# Nanobody mutations against carbon monoxide dehydrogenase

The target was carbon monoxide dehydrogenase from Pseudomonadota, possibly a single domain: MELQDEIRINAPRERVYAALNDPEILKEAIPGCEEITKTTDTDLEAKVSLKVGPVKAKFNGKVKLDPSQAPERFSLTGEGTGGPAGFAKGGADVELEEDGDATILRYTAKADIGGKLAQLGSRLITGTAKKLAGTFFTRFAAAVEDADAKT

The starting nanobody, numbered sequentially like the target, was: EVQLVESGGGLVEAGGSLRLSCVASGLTSSIHVLAWFRQVPGQEREFVSHIELDDGETYYADSVKGRFTISRDNAKNAMYLQMNELKPDDTAVYYCAAFENSDYDYSDNYLEVFWGQGTQVTVSS

The two are predicted to dock like this:
Amino acid sequence: MELQDEIRINAPRERVYAALNDPEILKEAIPGCEEITKTTDTDLEAKVSLKVGPVKAKFNGKVKLDPSQAPERFSLTGEGTGGPAGFAKGGADVELEEDGDATILRYTAKADIGGKLAQLGSRLITGTAKKLAGTFFTRFAAAVEDADAKT
Amino acid sequence: EVQLVESGGGLVEAGGSLRLSCVASGLTSSIHVLAWFRQVPGQEREFVSHIELDDGETYYADSVKGRFTISRDNAKNAMYLQMNELKPDDTAVYYCAAFENSDYDYSDNYLEVFWGQGTQVTVSS
């Protein structure tokens, strides 16, 4: 599965980048996120409850961040397991481009979905992932813009 | 043993209607969802709609929302798909499915899917 999109966030790139590393903002933005914890500066663990069409699943995820090209790029790799129902492995690359006082965020994401969830078909899985990503970035942008406006 | 038997398929002109039926037997207390999927030869199965058995909530794929209605009759152990404003793109084999799914906690997830034999729907232009 592959996803890509871009969005404009009305906040400086530095603040957008900081927010991508802020567990409280991420918890608010990630649909179905029940817990998220940074275990190191670059490692996170998350517990997410999701619905994919007719299936409800709880996923444990481990994510490793690669901030080596900050603030222009931010990469992650990770894996998640919903036990016997399925698993996901993949990564994402995020580019942040300055646009005056705003930021253009571009991302590409790849994931391999396995187990019994694959029976739902790639169209439903990809459509669900697109909706979740859209919800995430809508919430994320709002949180970043609200914090920026208060300063 | 879970058994699902579809009926009601057929040939219909574009803009017409059909009603599909699925008679389900052997449903366990762990089965929470009944659903319709469809498949065009050479393509993977596509989600169409589902209904939650506990509260009767319904869900639809974007391609059928507003045109299709899923429902059920507990007394007859039956699920229905009312298909209105049919389009040639709705032509497919339609499958009834039952989902045995647990999301009790992060260590106790499971999923089993039971499929019917399918019923053909053909929409002519």
């Amino acid at each position: 599965m592959e996803l890509q999109d871009e969005i404009r966030i009305n906040a400086p790139r530095e603040r957008v980048y900081a927010a991508l590393n802020d567990p409280e903002i991420l918890k608010e933005a990630i649909p179905g996120c029940e817990e998220i914890t940074k275990t190191t500066d670059t490692d996170l663990e998350a517990k997410v409850s999701l619905k994919v069409g007719p299936v409800k699943a709880k996923f444990n995820g481990k994510v490793k961040l690669d901030p080596s090209q900050a603030p222009e790029r931010f990469s992650l790799t990770g894996e998640g397991t919903g036990g016997p129902a399925g698993f996901a492995k993949g990564g994402a690359d995020v580019e942040l481009e300055e646009d005056g006082d705003a930021t253009i965020l571009r991302y590409t994401a790849k994931a391999d979905i396995g187990g019994k969830l694959a029976q739902l078909g790639s169209r439903l899985i990809t459509g669900t992932a697109k909706k979740l990503a859209g919800t995430f970035f809508t919430r994320f942008a709002a949180a970043v813009e609200d914090a920026d406006a208060k300063t | 043993e879970v058994q699902l038997v579809e009926s009601g398929g057929g040939l219909v002109e574009a803009g017409g209607s059909l009603r599909l039926s699925c008679v389900a037997s052997g449903l366990t207390s762990s089965i929470h969802v009944l659903a319709w999927f469809r498949q065009v030869p050479g393509q993977e199965r596509e989600f169409v709609s589902h209904i939650e058995l506990d509260d009767g909530e319904t869900y639809y794929a974007d391609s059928v929302k507003g045109r299709f209605t899923i429902s059920r009759d507990n007394a007859k152990n039956a699920m229905y798909l009312q298909m209105n404003e049919l389009k040639p793109d709705d032509t497919a084999v339609y499958y009834c499915a039952a989902f045995e799914n647990s999301d009790y906690d992060y260590s106790d997830n499971y999923l089993e899917v039971f499929w019917g034999q399918g019923t053909q729907v053909t929409v002519s232009s």

All structures and outcomes were computed by a prediction model, with nothing measured in the lab.

## V33I and F99Y

In the starting design, our first template, V33 of CDR1 rested on target P54, while F99 of CDR3 packed against target P54, V55 and L120. Predicted binding was far weaker for the mutant, and no reliable pose emerged. An extra methyl or a buried hydroxyl may have disrupted this hydrophobic cluster.

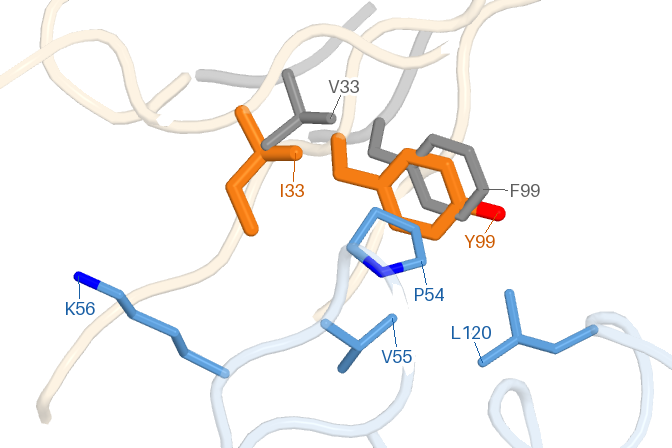
V33I and F99Y beside target P54, V55 and L120, with old side chains gray, new ones orange and target residues blue. In every panel, a dashed line is a polar contact in that particular model; the description keeps to bonds found in a majority of the models.

## D103S and Y106E

In CDR3, D103 lay against target K56, and Y106 hydrogen-bonded to target E34 while covering K47, K58, F59 and N60. Predicted binding was essentially unchanged. Both replacements only grazed the target, so the tyrosine's broad footprint was apparently less important than it looked.

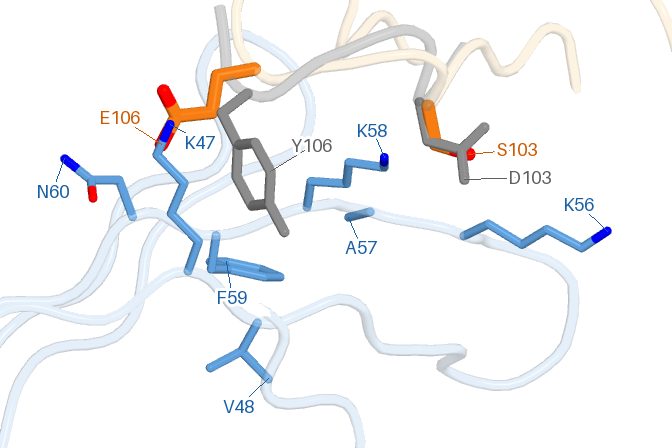
D103S and Y106E with target K47, K56, K58 and N60.

## Y106E and N109D

Y106E now accompanied a mutation of CDR3's N109, which had hydrogen-bonded to the backbone of target K58 and G82. This mutant was less likely to bind, by the model. E106 had no stable contact, D109 only brushed target P84, and D103 left target K56. Since Y106E had been tolerated before, suspicion fell on N109D: aspartate cannot donate the hydrogen bonds an amide can.

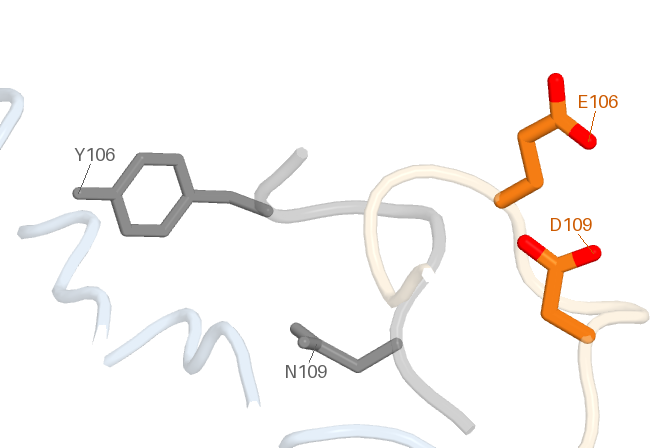
Y106E and N109D, with the old binder superimposed on the new pose and no target residue near enough to draw.

## F99Y and E112Y

F99 sat in the cluster around target V55, and E112 of CDR3 formed a salt bridge with target K116. With tyrosine at both, predicted binding fell sharply. The model found no trustworthy pose. F99Y had now featured in two large losses, although removing the salt bridge could also explain this one.

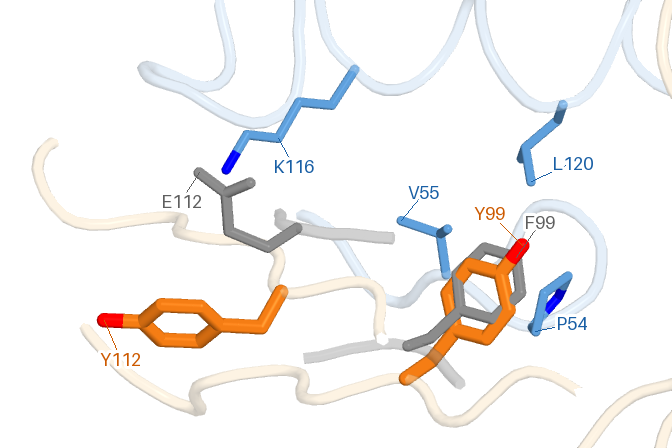
F99Y and E112Y with target P54, V55, K116 and L120.

## N101D and L111D

Within CDR3, N101 hydrogen-bonded to the backbone of target K56. L111 packed on target V55, A85 and K116, also bonding to K116 through its own backbone. The double aspartate was much less likely to bind, by the model, and could not be placed confidently. Burying a carboxylate in the leucine's place was probably costly, as losing the amide may have been.

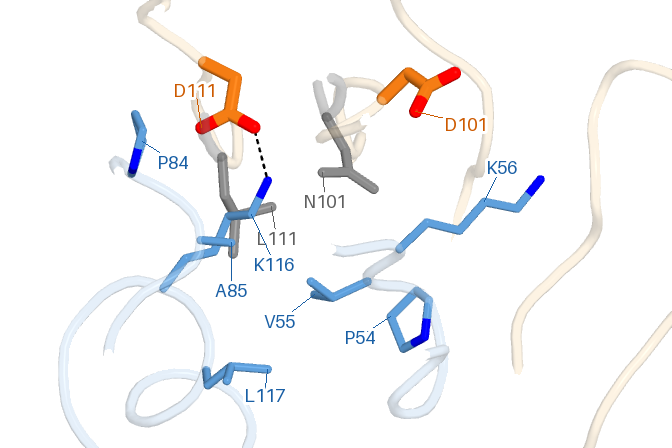
N101D and L111D with target V55, K56, A85 and K116.

## D103E and N109D

The template had D103 against target K56 and N109 bonded to the target backbone at K58 and G82. Predicted binding weakened. E103 stayed on K56 and added a bond from its backbone to K58, but D109 merely skimmed K58 and the G82–P84 stretch. That again suggested a poor fit for aspartate at 109.

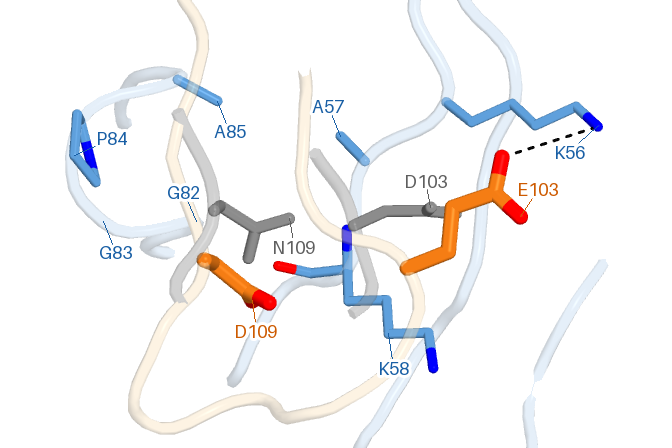
D103E and N109D with target K56, K58, G82 and P84.

## D108N and N109Q

D108 in CDR3 had no persistent target contact, whereas its neighbour N109 held the backbone of target K58 and G82. Predicted binding was stronger, and this mutant became the template. N108 still made no stable contact. Q109 kept the K58 backbone bond, gave up G82, and packed on K58 and P84. A longer amide plausibly fitted better, though removing the charge at 108 may have contributed.

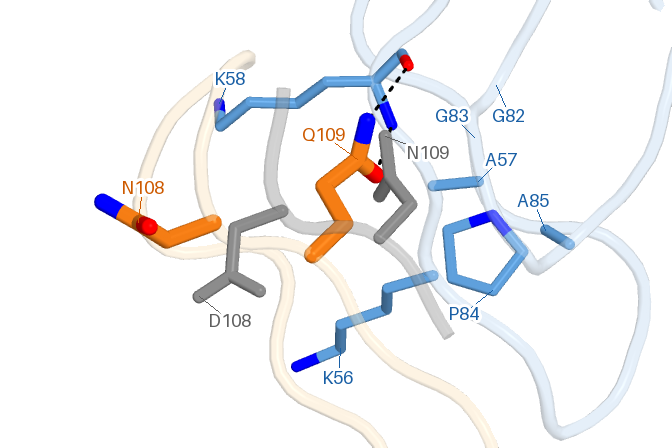
D108N and N109Q with target K58, G82 and P84.

## H50L and D103Y

H50 of CDR2 packed on the target's G53–P54 loop, and D103 on target K56. The mutations left predicted binding about level, and the template stayed. L50 covered the same loop and Y103 gained a hydrogen bond to K56, while binder Y59 lost its bond to target K51. The gain and loss may have cancelled.

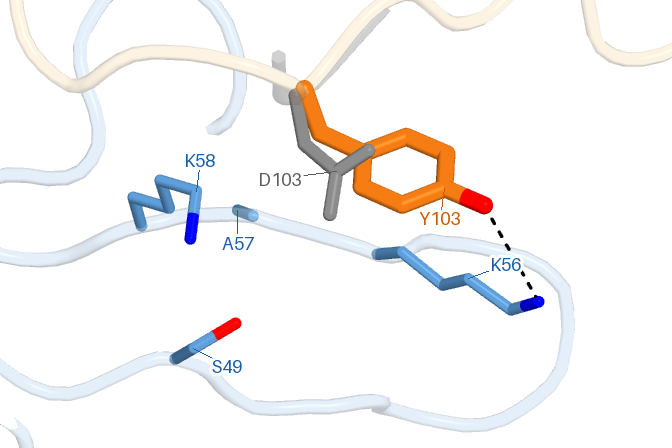
D103Y with target S49, K56, A57 and K58.

## L111K and V113D

L111 nestled among target V55, A85 and K116, while V113 of CDR3 by now only brushed target Q119. The result was far weaker predicted binding, with no dependable pose. Both charges tried at 111 had accompanied large losses, suggesting a need for a hydrophobic side chain, although neither was tested alone.

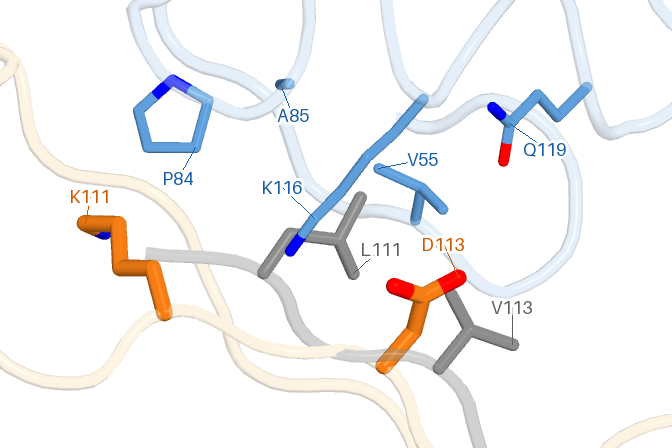
L111K and V113D with target V55, A85, K116 and Q119.

## Q109L and E112R

Q109 supplied the bond to the target's K58 backbone, and E112 the salt bridge to target K116. By the model, this mutant was far less likely to bind. L109 packed on target A57, K58 and G82 without hydrogen bonding, and R112 found no steady partner. Binder D103 and Y106 also lost contact with target K56 and V48, respectively. Losing two polar anchors, with possible repulsion from K116, seemed the likely cause.

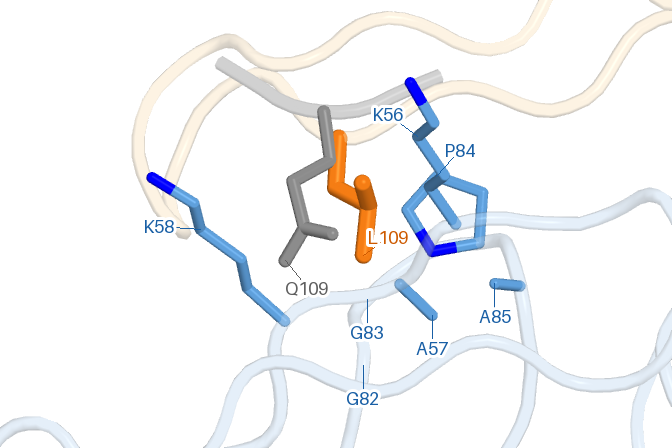
Q109L with target A57, K58, G82 and P84.

## E52R and D103E

E52 in CDR2 paired with target K51, and D103 leaned on target K56. Predicted binding came out weaker. E103 kept its contact, but R52 brought a positive charge up against K56. Binder E57 took over the K51 salt bridge, while Y59 lost its bond to that lysine. Repulsion was the likelier culprit, given the tolerance seen at 103.

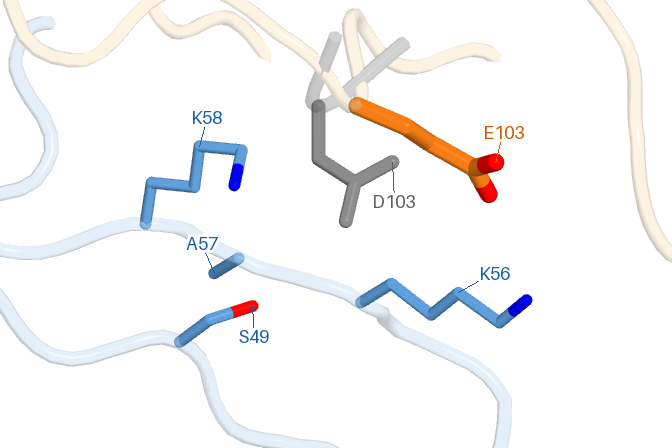
D103E with target S49, K56, A57 and K58.

## H50Y and Y110R

H50 lay on target G53 and P54, and Y110 of CDR3 just reached target P84. Predicted binding dropped steeply. The replacements kept those same contacts, so the local picture explained little. Elsewhere, binder Y59, D103 and Y106 lost interactions while Q109 gained some, hinting that the larger ring or added positive charge had shifted the pose.

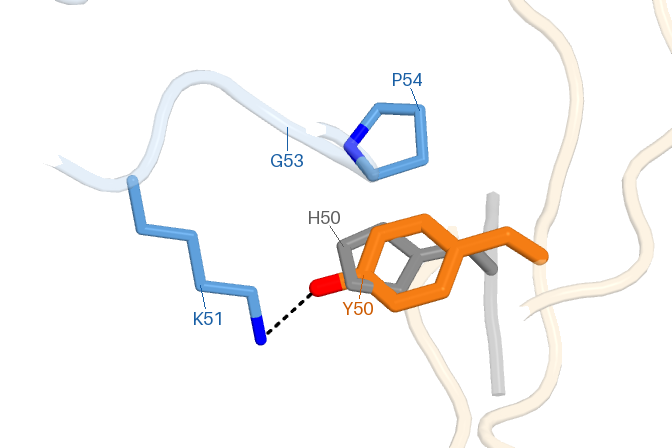
H50Y with target K51, G53 and P54.

## Y104E and V113I

Both CDR3 residues were peripheral, Y104 grazing target K58 and V113 grazing target Q119. This mutant was more likely to bind, by the model, and replaced the template. E104 remained marginal at K58, and I113 lightly touched target K116 as well as Q119. Such faint contacts did not explain the gain, though a negative charge near the target's lysines or extra hydrophobic surface might have helped.

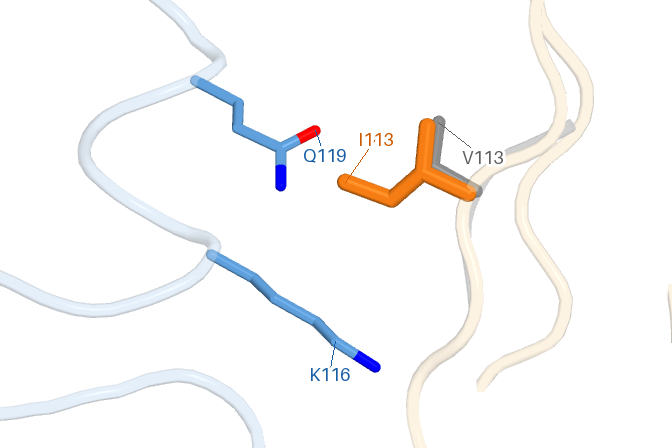
V113I with target K116 and Q119.

## Y106N and Q109K

Y106 spread over target E34, K47, V48, K58 and F59, and Q109 held target K58 and P84. Predicted binding was much weaker. N106 lost stable contact, K109 barely reached P84, and D103 came off target K56. Because Y106 had once been replaced without penalty, the likelier problem was trading the amide at 109 for a positive charge near K58.

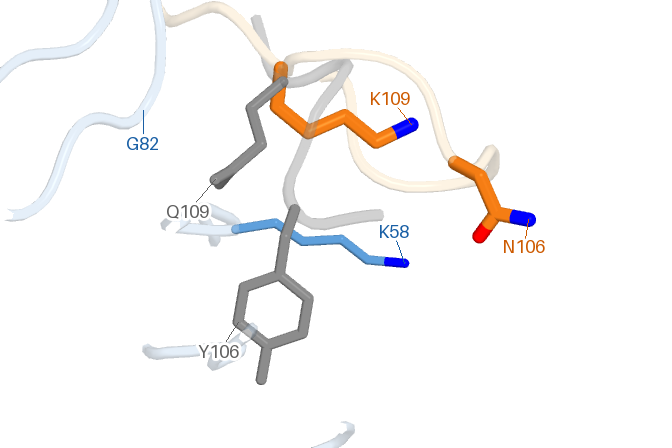
Y106N and Q109K with target K58 and G82, the old binder superimposed on the new pose.

## V33F and H50I

V33 and H50 both pressed on target P54, with H50 also touching G53. The mutant was far less likely to bind, by the model, and gave no convincing pose. Leucine had been tolerated at 50, so crowding by F33 was a reasonable guess, although the branching of isoleucine could also have mattered.

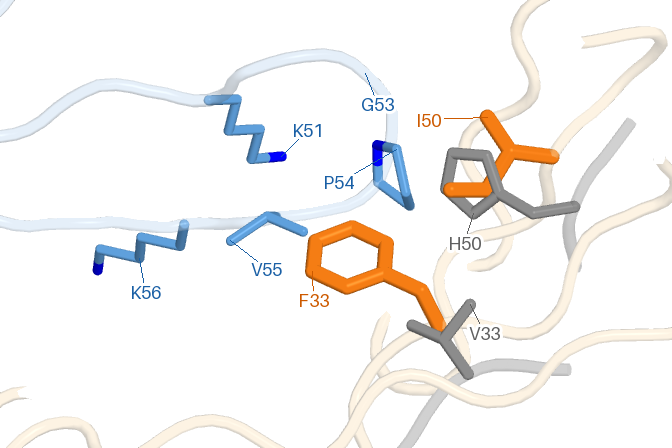
V33F and H50I with target K51, G53, P54 and V55.

## What this target wants from a binder

The best design carried Y104E, D108N, N109Q and V113I. It had a confidently modelled interface and far stronger predicted binding than the start: EVQLVESGGGLVEAGGSLRLSCVASGLTSSIHVLAWFRQVPGQEREFVSHIELDDGETYYADSVKGRFTISRDNAKNAMYLQMNELKPDDTAVYYCAAFENSDEDYSNQYLEIFWGQGTQVTVSS

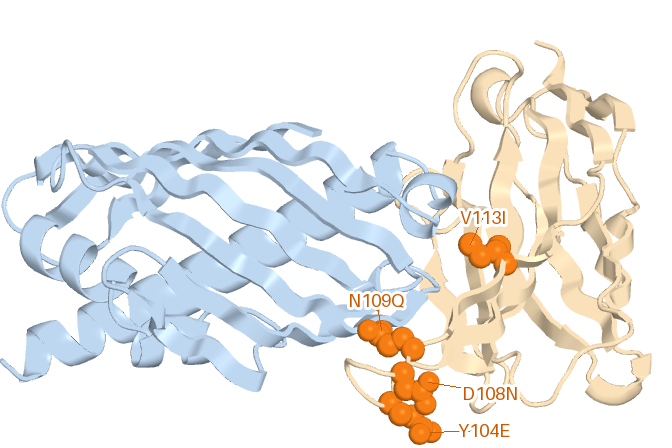
The final complex, with the target pale blue, the binder pale orange and side chains that differ from the start as orange spheres.

The predictions favored a snug hydrophobic core, with binder V33, F99 and L111 over target P54, V55, A85 and L120. Larger, more polar or charged replacements there always accompanied large losses, though mutations came in pairs and individual blame remained an inference. Binder position 50 accepted histidine or leucine. Framework F37, F47, E44 and E46 engaged the target's L120–L124 stretch but were never varied.

Around that core, the model preferred neutral amides facing the target backbone, N101 at K56 and Q109 at K58, and acids facing its lysines, E52 at K51 and E112 at K116. Binder positions 103 and 106 allowed some freedom, and the gains involved only position 109 and the CDR3 periphery. The predictions argued against crowding target P54, burying charge, giving up the amide at 109, or adding arginine or lysine opposite this lysine-rich surface.